Editing a minibinder against a Tolumonas auensis protein

The target is the DNA polymerase beta domain protein region from Tolumonas auensis.

Target sequence: MKTDEKYGLPIQVVEQLKHIFRSEPRISKVILFGSRAKGNYRNGSDIDLCIEANALTLFDLLKLSDVIEELYLPWKVDLVLMHTIDNPELLKHIQRVGLEFFSSVDEIDETL

Starting binder sequence: MLSAEEKLKEAMELAEEFAKKHPDNPNYKKNVETIYDLIQTYDSPEEAVKELYKILKRLKKYADKEFKEFIDKLLEILQ

A model of the two together, with the target as the first chain:
């Protein structure tokens, strides 16, 4: 039974990932892309996440990846930094199908 | 073969050359500066070579094509 799912993932998994991103204040936004964003995923599909964080280095991304691996999720979580993308087809894909997975502003930008 | 100290010297020279080749890329500059800073944190050149090698291998996964090529050159020096 698949109650409380988002992007084909248990909501608990989505919230665990959001909690990690919330703890890194240099992350402004995380965008889901790939099959889970397009809606043609399979149960074992990767979780493809693009990190908007101009102040993060590759070393910082490595640390973030290590933290996510400690969740021991059954899916591969693939991270990419937005500002390091040099593949124009990937950029177009993210722009067209990307779904906002996390935003530092949304936790504040509720109705005033 | 090169000593650990000579390996680090060559690696730092390559990193400086890479940063000079890309003056308009602040992300490359930040990552190169982190390499310099990281080398300074180890107690010995031998430890620095060993640990930097491990870290660079893991970084390749996240780097764009040109930075990956730079990392590959560093790995050749450090092994």
């Amino acid at each position: 039974m698949k109650t409380d799912e988002k992007y084909g993932l248990p909501i608990q998994v989505v919230e665990q990932l959001k909690h990690i991103f919330r703890s890194e204040p240099r992350i402004s936004k995380v965008i889901l892309f790939g099959s889970r964003a397009k809606g043609n995923y399979r149960n074992g599909s990767d979780i493809d996440l693009c990190i908007e964080a101009n102040a993060l280095t590759l070393f910082d991304l490595l640390k973030l990846s290590d933290v996510i691996e400690e969740l021991y999720l059954p899916w591969k979580v693939d991270l990419v930094l937005m500002h390091t993308i040099d593949n124009p087809e990937l950029l177009k894909h993210i722009q067209r199908v990307g779904l906002e997975f996390f935003s530092s502003v949304d936790e504040i930008d509720e109705t005033l | 073969m090169l000593s650990a100290e000579e390996k680090l010297k060559e690696a730092m020279e390559l990193a400086e050359e890479f940063a000079k080749k890309h003056p308009d890329n602040p992300n490359y500059k930040k990552n190169v500066e982190t390499i310099y800073d990281l080398i300074q944190t180890y107690d010995s050149p031998e430890e620095a070579v060993k640990e930097l090698y491990k870290i660079l291998k893991r970084l390749k996964k996240y780097a764009d094509k040109e930075f990956k090529e730079f990392i590959d050159k560093l790995l050749e020096i450090l092994q």

All structures and binding outcomes here are computed predictions, not measurements.

Q: In the starting binder, Ile55 rests against target Phe59, and Phe67 against target Leu58. Would I55T with F67K be a step backward?

A: Yes, predicted binding worsens greatly, and no reliable bound arrangement emerges. Both edits put polar groups where hydrophobic side chains met, which probably suits this patch poorly. The starting design remains the current lead.

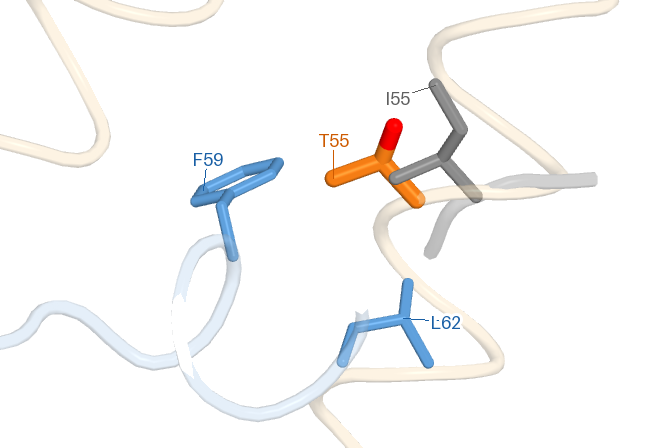
I55T overlaid on the earlier pose near target Phe59 and Leu62, with the old side chain gray, the new one orange and target residues blue. Only one of the repeated predictions is pictured each time, with dashes for its possible hydrogen bonds; the text counts only contacts that most of the models share.

Q: Binder Lys30 lies against target Thr57, while Ala63, in a loop, grazes target Leu58. Following K30F and A63W, how does the binder compare with the current lead?

A: It is predicted to bind far worse and cannot be placed with confidence. One or both aromatic side chains may be too bulky for the space available.

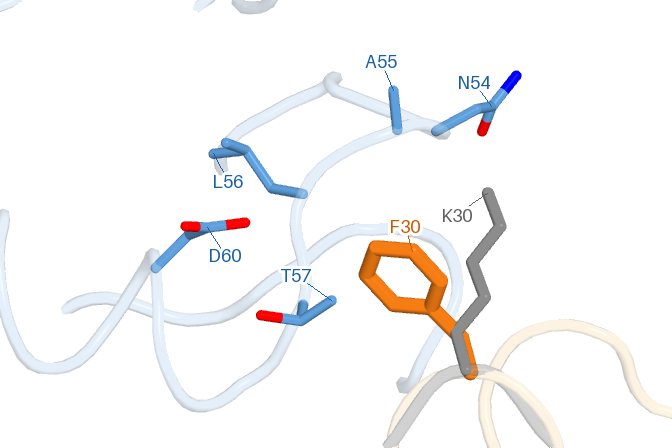
K30F overlaid on the earlier pose, near target Ala55, Thr57 and Asp60.

Q: Binder Ile35 touches target Phe59, and Ala63 just reaches target Leu58. Does the variant with I35V and A63M hold the target more tightly?

A: Seemingly not; its modelled grip loosens sharply, leaving its position uncertain. Enlarging Ala63 is again a suspect, although trimming Ile35 could also contribute.

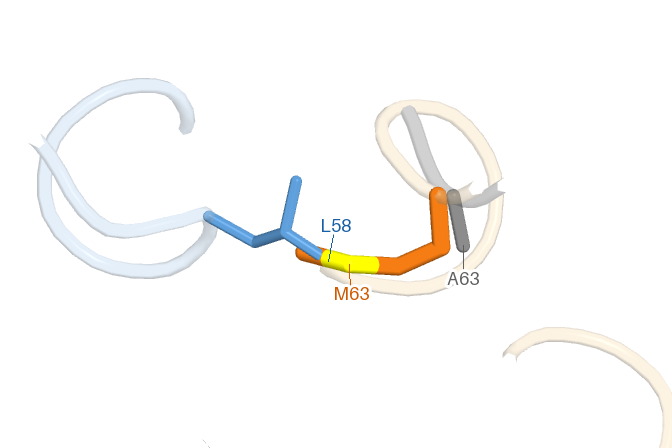
A63M overlaid on the earlier pose, beside target Leu58.

Q: Binder Lys30 contacts target Thr57, and Asn31 sits against target Leu58, hydrogen bonding to its backbone. What happens to binding if K30Q and N31Y are introduced?

A: Predicted binding decreases steeply, with no dependable pose. A tyrosine ring probably cannot fit where the short asparagine reaches the target backbone, though the effect of K30Q cannot be separated out.

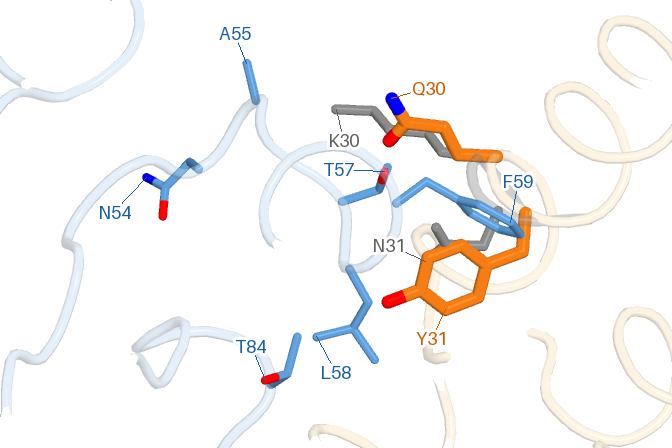
N31Y and K30Q, with target Thr57, Leu58 and Phe59.

Q: Binder Tyr62 lies across target Leu61 and Leu62 and hydrogen bonds to target Ser65, while binder Lys30 meets target Thr57. How do K30L and Y62L affect complex formation?

A: Complex formation is predicted to be disfavoured. Binder Leu30 touches target Ala55 and Thr57. The new leucine at position 62 keeps both leucine contacts but has no hydroxyl to offer target Ser65. Losing tyrosine's reach and polar tip may account for the decline.

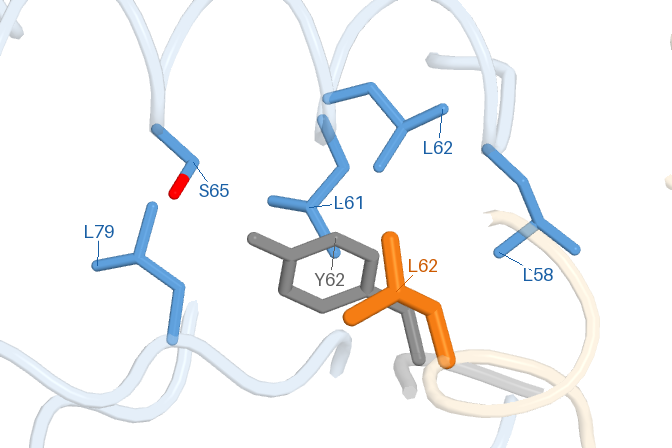
Y62L, with target Leu61, Leu62 and Ser65.

Q: In the binder's loop, Ala63 brushes target Leu58, and Asp64 brushes target Thr84 and Asp86. Do A63V and D64S make the association less stable?

A: Yes, the computed association is much less stable, and no convincing complex forms. Even valine may crowd position 63, or serine may alter the loop's shape.

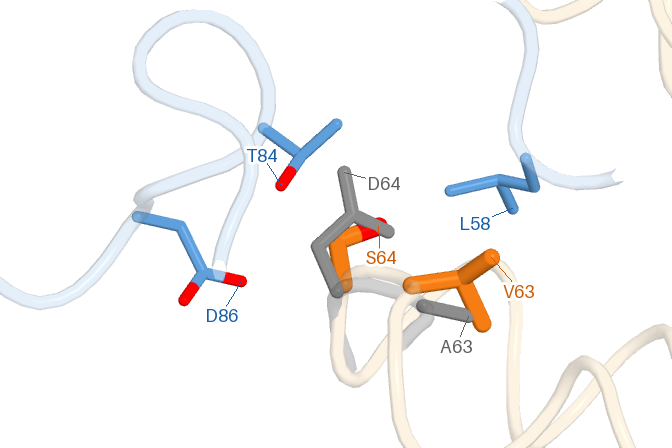
D64S and A63V overlaid on the earlier pose, with target Leu58, Thr84 and Asp86.

Q: Binder Thr34 and Ile55 both press on target Phe59. Would T34I with I55M be a step backward?

A: Yes, predicted binding worsens. Both new residues still touch target Phe59, and Ile34 also reaches target Thr57, but binder Lys61 now sits near target Lys76. The altered packing may nudge the binder into a position where these positive charges repel.

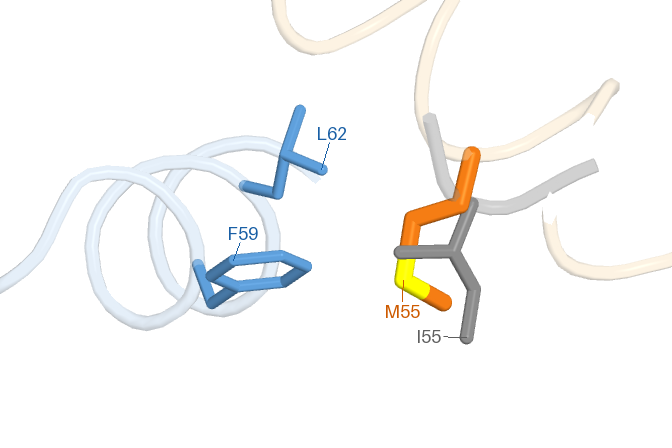
I55M, with target Phe59 and Leu62.

Q: Binder Leu2 and Glu47 make no lasting contact with the target. Following L2K and E47D, how does the binder compare with the current lead?

A: It is expected to bind comparably. Neither new residue engages the target, which likely explains the tolerance. The edits are not carried forward.

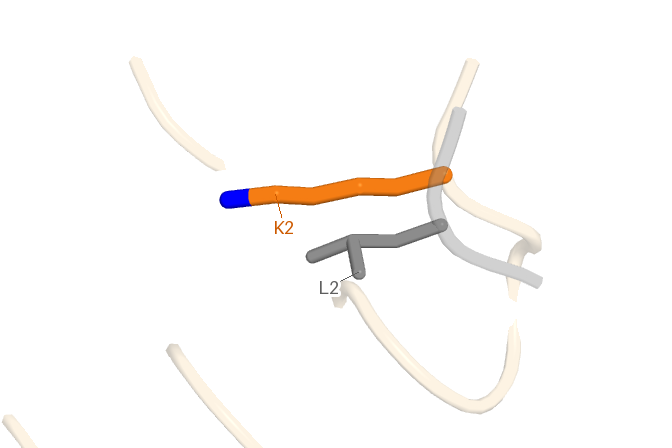
L2K, with no target residue close enough to be drawn.

Q: Binder Thr34 meets target Phe59, and Tyr62 engages target Leu61, Leu62 and Ser65. Does the variant with T34M and Y62L hold the target more tightly?

A: Seemingly not; its predicted grip is far looser, with no trustworthy pose. Y62L did less harm alongside K30L, which suggests that a long methionine at position 34 adds a problem of its own.

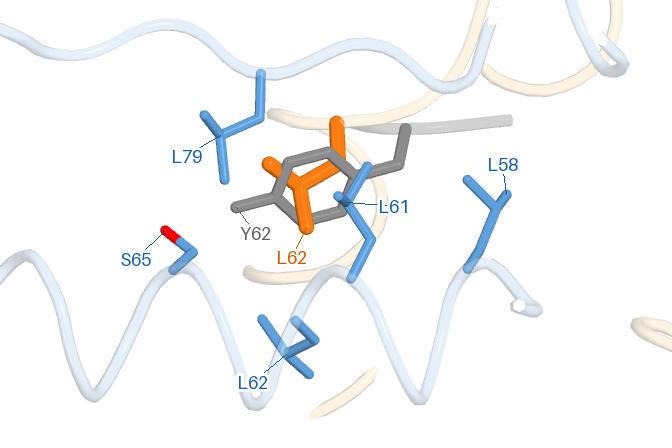
Y62L, among target Leu58, Leu61, Leu62, Ser65 and Leu79.

Q: Binder Asn31 hydrogen bonds to the backbone of target Leu58, a residue that binder Ala63 only skims. With N31L and A63W, what happens to binding?

A: Computed binding decreases greatly, and the binder shifts. Leu31, whose side chain cannot hydrogen bond, moves onto target Phe59, and binder Ile35 loses that ring. Trp63 only grazes target Leu58 and Thr84. Binder Pro26 now meets target Thr57, and binder Asn27 takes over the packing and hydrogen bond at target Leu58, apparently a poor substitute for the original fit.

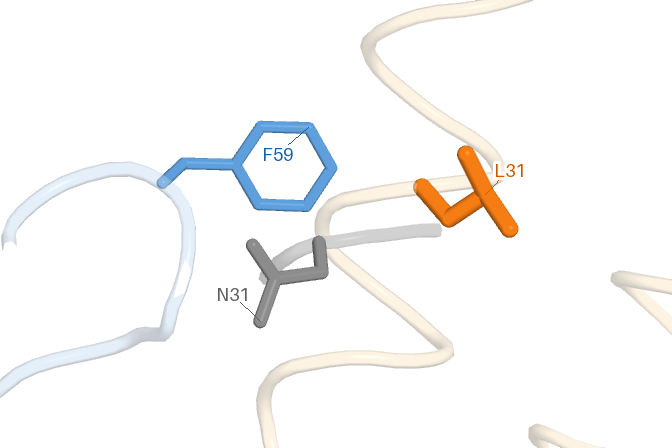
N31L beside target Phe59, with the old binder overlaid on the new pose.

Q: Binder Leu38 scarcely reaches target Phe59, while binder Leu59 contacts target Leu58, Phe59 and Leu62. How do L38F and L59A affect complex formation?

A: Complex formation is predicted to be favoured, and this variant becomes the current lead. Phe38 and Ala59 both sit against target Phe59. Binder Leu56 joins them as Ile35 drops away, and binder Ile55 gains target Leu62. Shrinking one side chain while adding an aromatic ring may make a better pocket for the target's phenylalanine, though neither edit is tested alone.

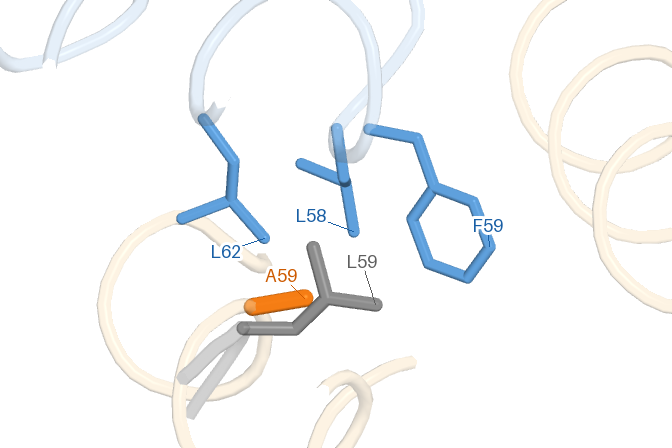
L59A, with target Leu58, Phe59 and Leu62.

Q: In the current lead, Asp64 rests on target Thr84, and Glu10 has no steady target contact. Do E10I and D64N make the association less stable?

A: Yes, the modelled association is much less stable. Asn64 touches target Asp86 instead, Ile10 stays out of the interface, and binder Leu56 and Ala59 both lose target Phe59. The pocket seems to loosen, but the contacts do not reveal which edit causes this.

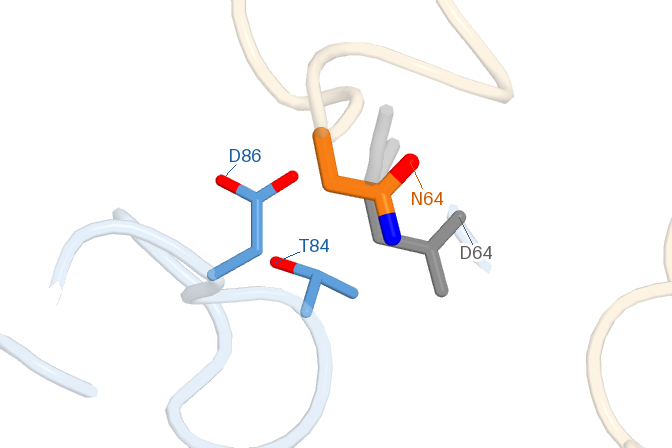
D64N, with target Thr84 and Asp86.

Q: Binder Asn31 now touches target Thr57 and Leu58 and bonds to the latter's backbone, while Asp64 meets target Thr84. Would N31E with D64T be a step backward?

A: No, the prediction is more like standing still, and the current lead is unchanged. Glu31 preserves the contacts and hydrogen bond, while Thr64 touches target Thr84 and Asp86. An acidic side chain appears workable at position 31, plausibly by accepting a hydrogen bond from a backbone NH.

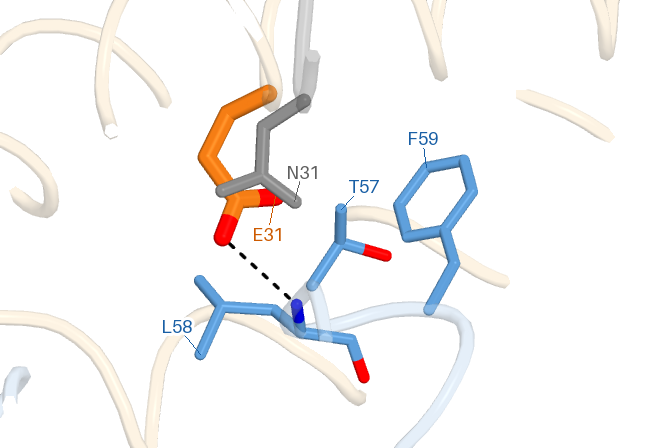
N31E, with target Thr57, Leu58 and Phe59.

Q: Binder Ile55 contacts target Phe59 and Leu62. Binder Tyr62 now lies on target Leu61, Leu62 and Leu79, its backbone hydrogen bonding to target Thr84. Following I55W and Y62H, how does the binder compare with the current lead?

A: It is predicted to bind far worse, with no well-defined placement. Tryptophan may overfill the space beside target Phe59, and the smaller, more polar histidine may cover the leucines poorly.

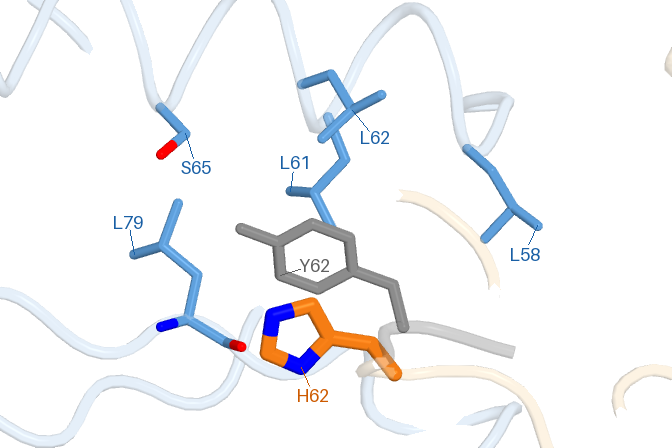
Y62H overlaid on the earlier pose, with target Leu61, Leu62 and Leu79.

Q: Binder Asn27 leans on target His83, and the backbone of binder Lys65 hydrogen bonds to target Asp86. Does the variant with N27V and K65E hold the target more tightly?

A: Seemingly not; its computed grip loosens greatly. Both contacts survive, yet binder Leu56 and Ala59 lose target Phe59. Glutamate may be repelled by target Asp86, or valine may be a poorer partner for the histidine.

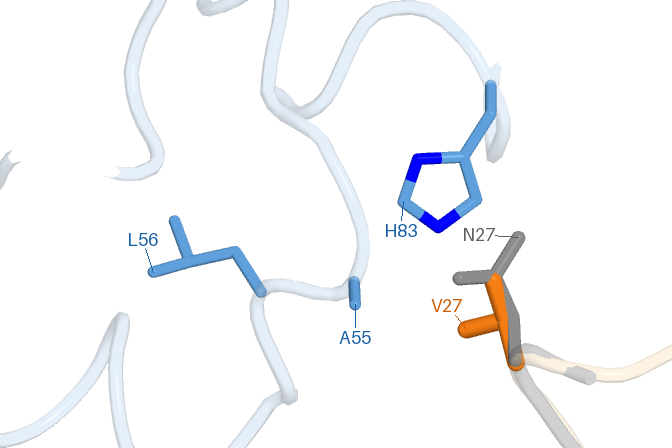
N27V, with target Ala55, Leu56 and His83.

Q: Binder Asn31 bonds to the backbone of target Leu58, and Lys65 uses its own backbone to bond to target Asp86. What happens to binding if N31R and K65R are introduced?

A: Predicted binding decreases sharply, and the binder has no reliable pose. Since K65R preserves the charge, the likelier cause is Arg31, which is long and poorly equipped to accept a hydrogen bond.

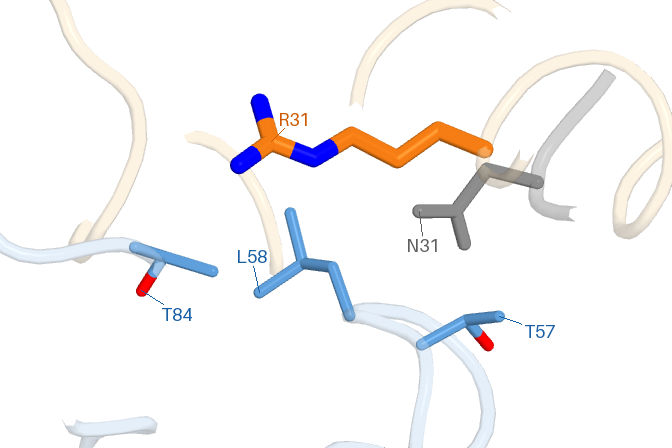
N31R, with target Thr57, Leu58 and Thr84.

Q: Binder Asn31 contacts target Thr57 and Leu58, including the backbone hydrogen bond, and Thr34 touches target Phe59. How do N31D and T34A affect complex formation?

A: Complex formation is predicted to be favoured, so both edits join the current lead. Asp31 keeps asparagine's interactions, Ala34 touches target Thr57 and Phe59, and binder Ile35 regains target Phe59. A carboxylate may suit backbone NH groups near the start of the target helix, while alanine may allow a closer approach. Either or both could supply the gain.

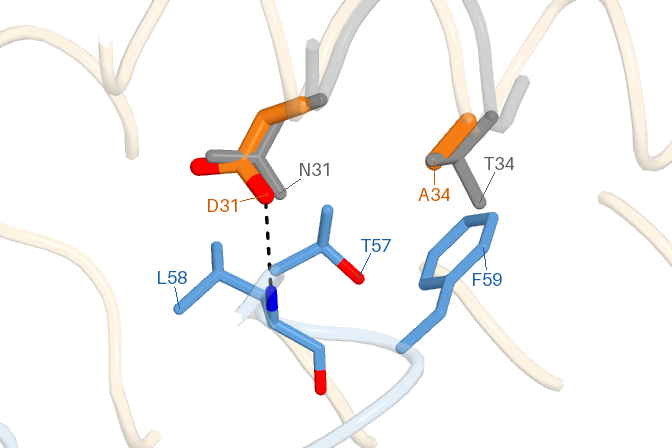
N31D and T34A, with target Thr57, Leu58 and Phe59.

Q: Binder Asp64 touches target Thr84 and lies near the similarly charged target Asp86, while binder Phe67 covers target Leu58. Do D64E and F67L make the association less stable?

A: Yes, the predicted association is far less stable. Glu64 adds target Ile85 but remains near the negative charge, Leu67 touches target Leu58 and Thr84, and binder Asn27 bonds to the backbone of target Ala55. However, binder Asp31 no longer packs against target Leu58, Ala59 leaves target Phe59, and Tyr62 loses its bond to target Thr84. The binder seems to trade central contacts for peripheral ones.

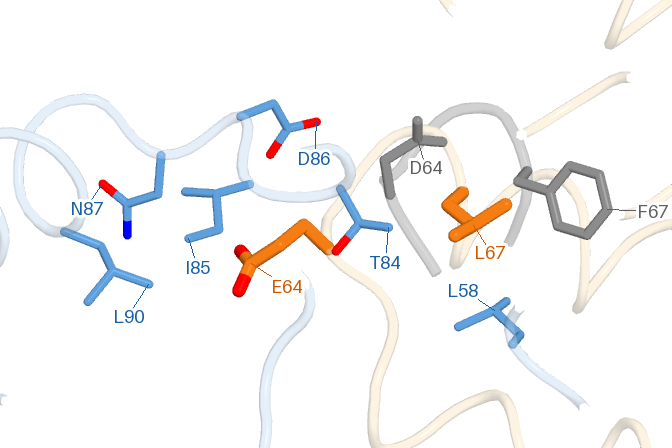
D64E and F67L, with target Leu58, Thr84, Ile85 and Asp86.

The best design overall carries N31D, T34A, L38F and L59A. Its interface is modelled with confidence, and it is predicted to bind far better than the starting design.

Final binder sequence: MLSAEEKLKEAMELAEEFAKKHPDNPNYKKDVEAIYDFIQTYDSPEEAVKELYKILKRAKKYADKEFKEFIDKLLEILQ

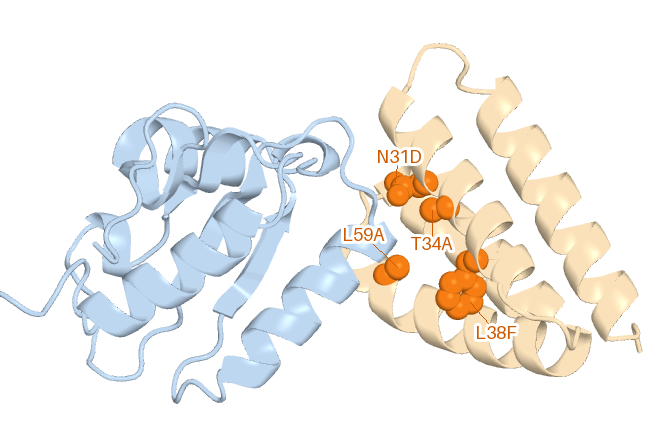
The final complex, with the target pale blue, the binder pale orange and the side chains that differ from the start as orange spheres.

The predictions favour a binder that fits closely around target Leu58, Phe59 and Leu62. Because every trial pairs two edits, the preferences of individual positions are inferences. Target Phe59 appears best served by a hydrophobic pocket of mixed sizes: an aromatic ring at binder position 38, alanines at 34 and 59, and aliphatic side chains at 35, 55 and 56. Beside it, binder Tyr62 and Phe67 spread broad rings over the target's leucines.

Around this core, the predictions favour a hydrogen bond acceptor at binder position 31 for the backbone of target Leu58, with aspartate in the best design. Binder Arg58 forms a salt bridge with target Asp66, Asn27 hydrogen bonds to target His83, and the backbones of binder Tyr62 and Lys65 bond to target Thr84 and Asp86, respectively.

The changes to avoid, judging by the variants predicted to bind worse, are added bulk at binder positions 34 and 63, hydrophobic or positive side chains at 31, a negative charge at 65, and the tested replacements of Ile55, Tyr62 and Phe67. Extra contacts at the rim are not expected to make up for a looser fit around target Phe59.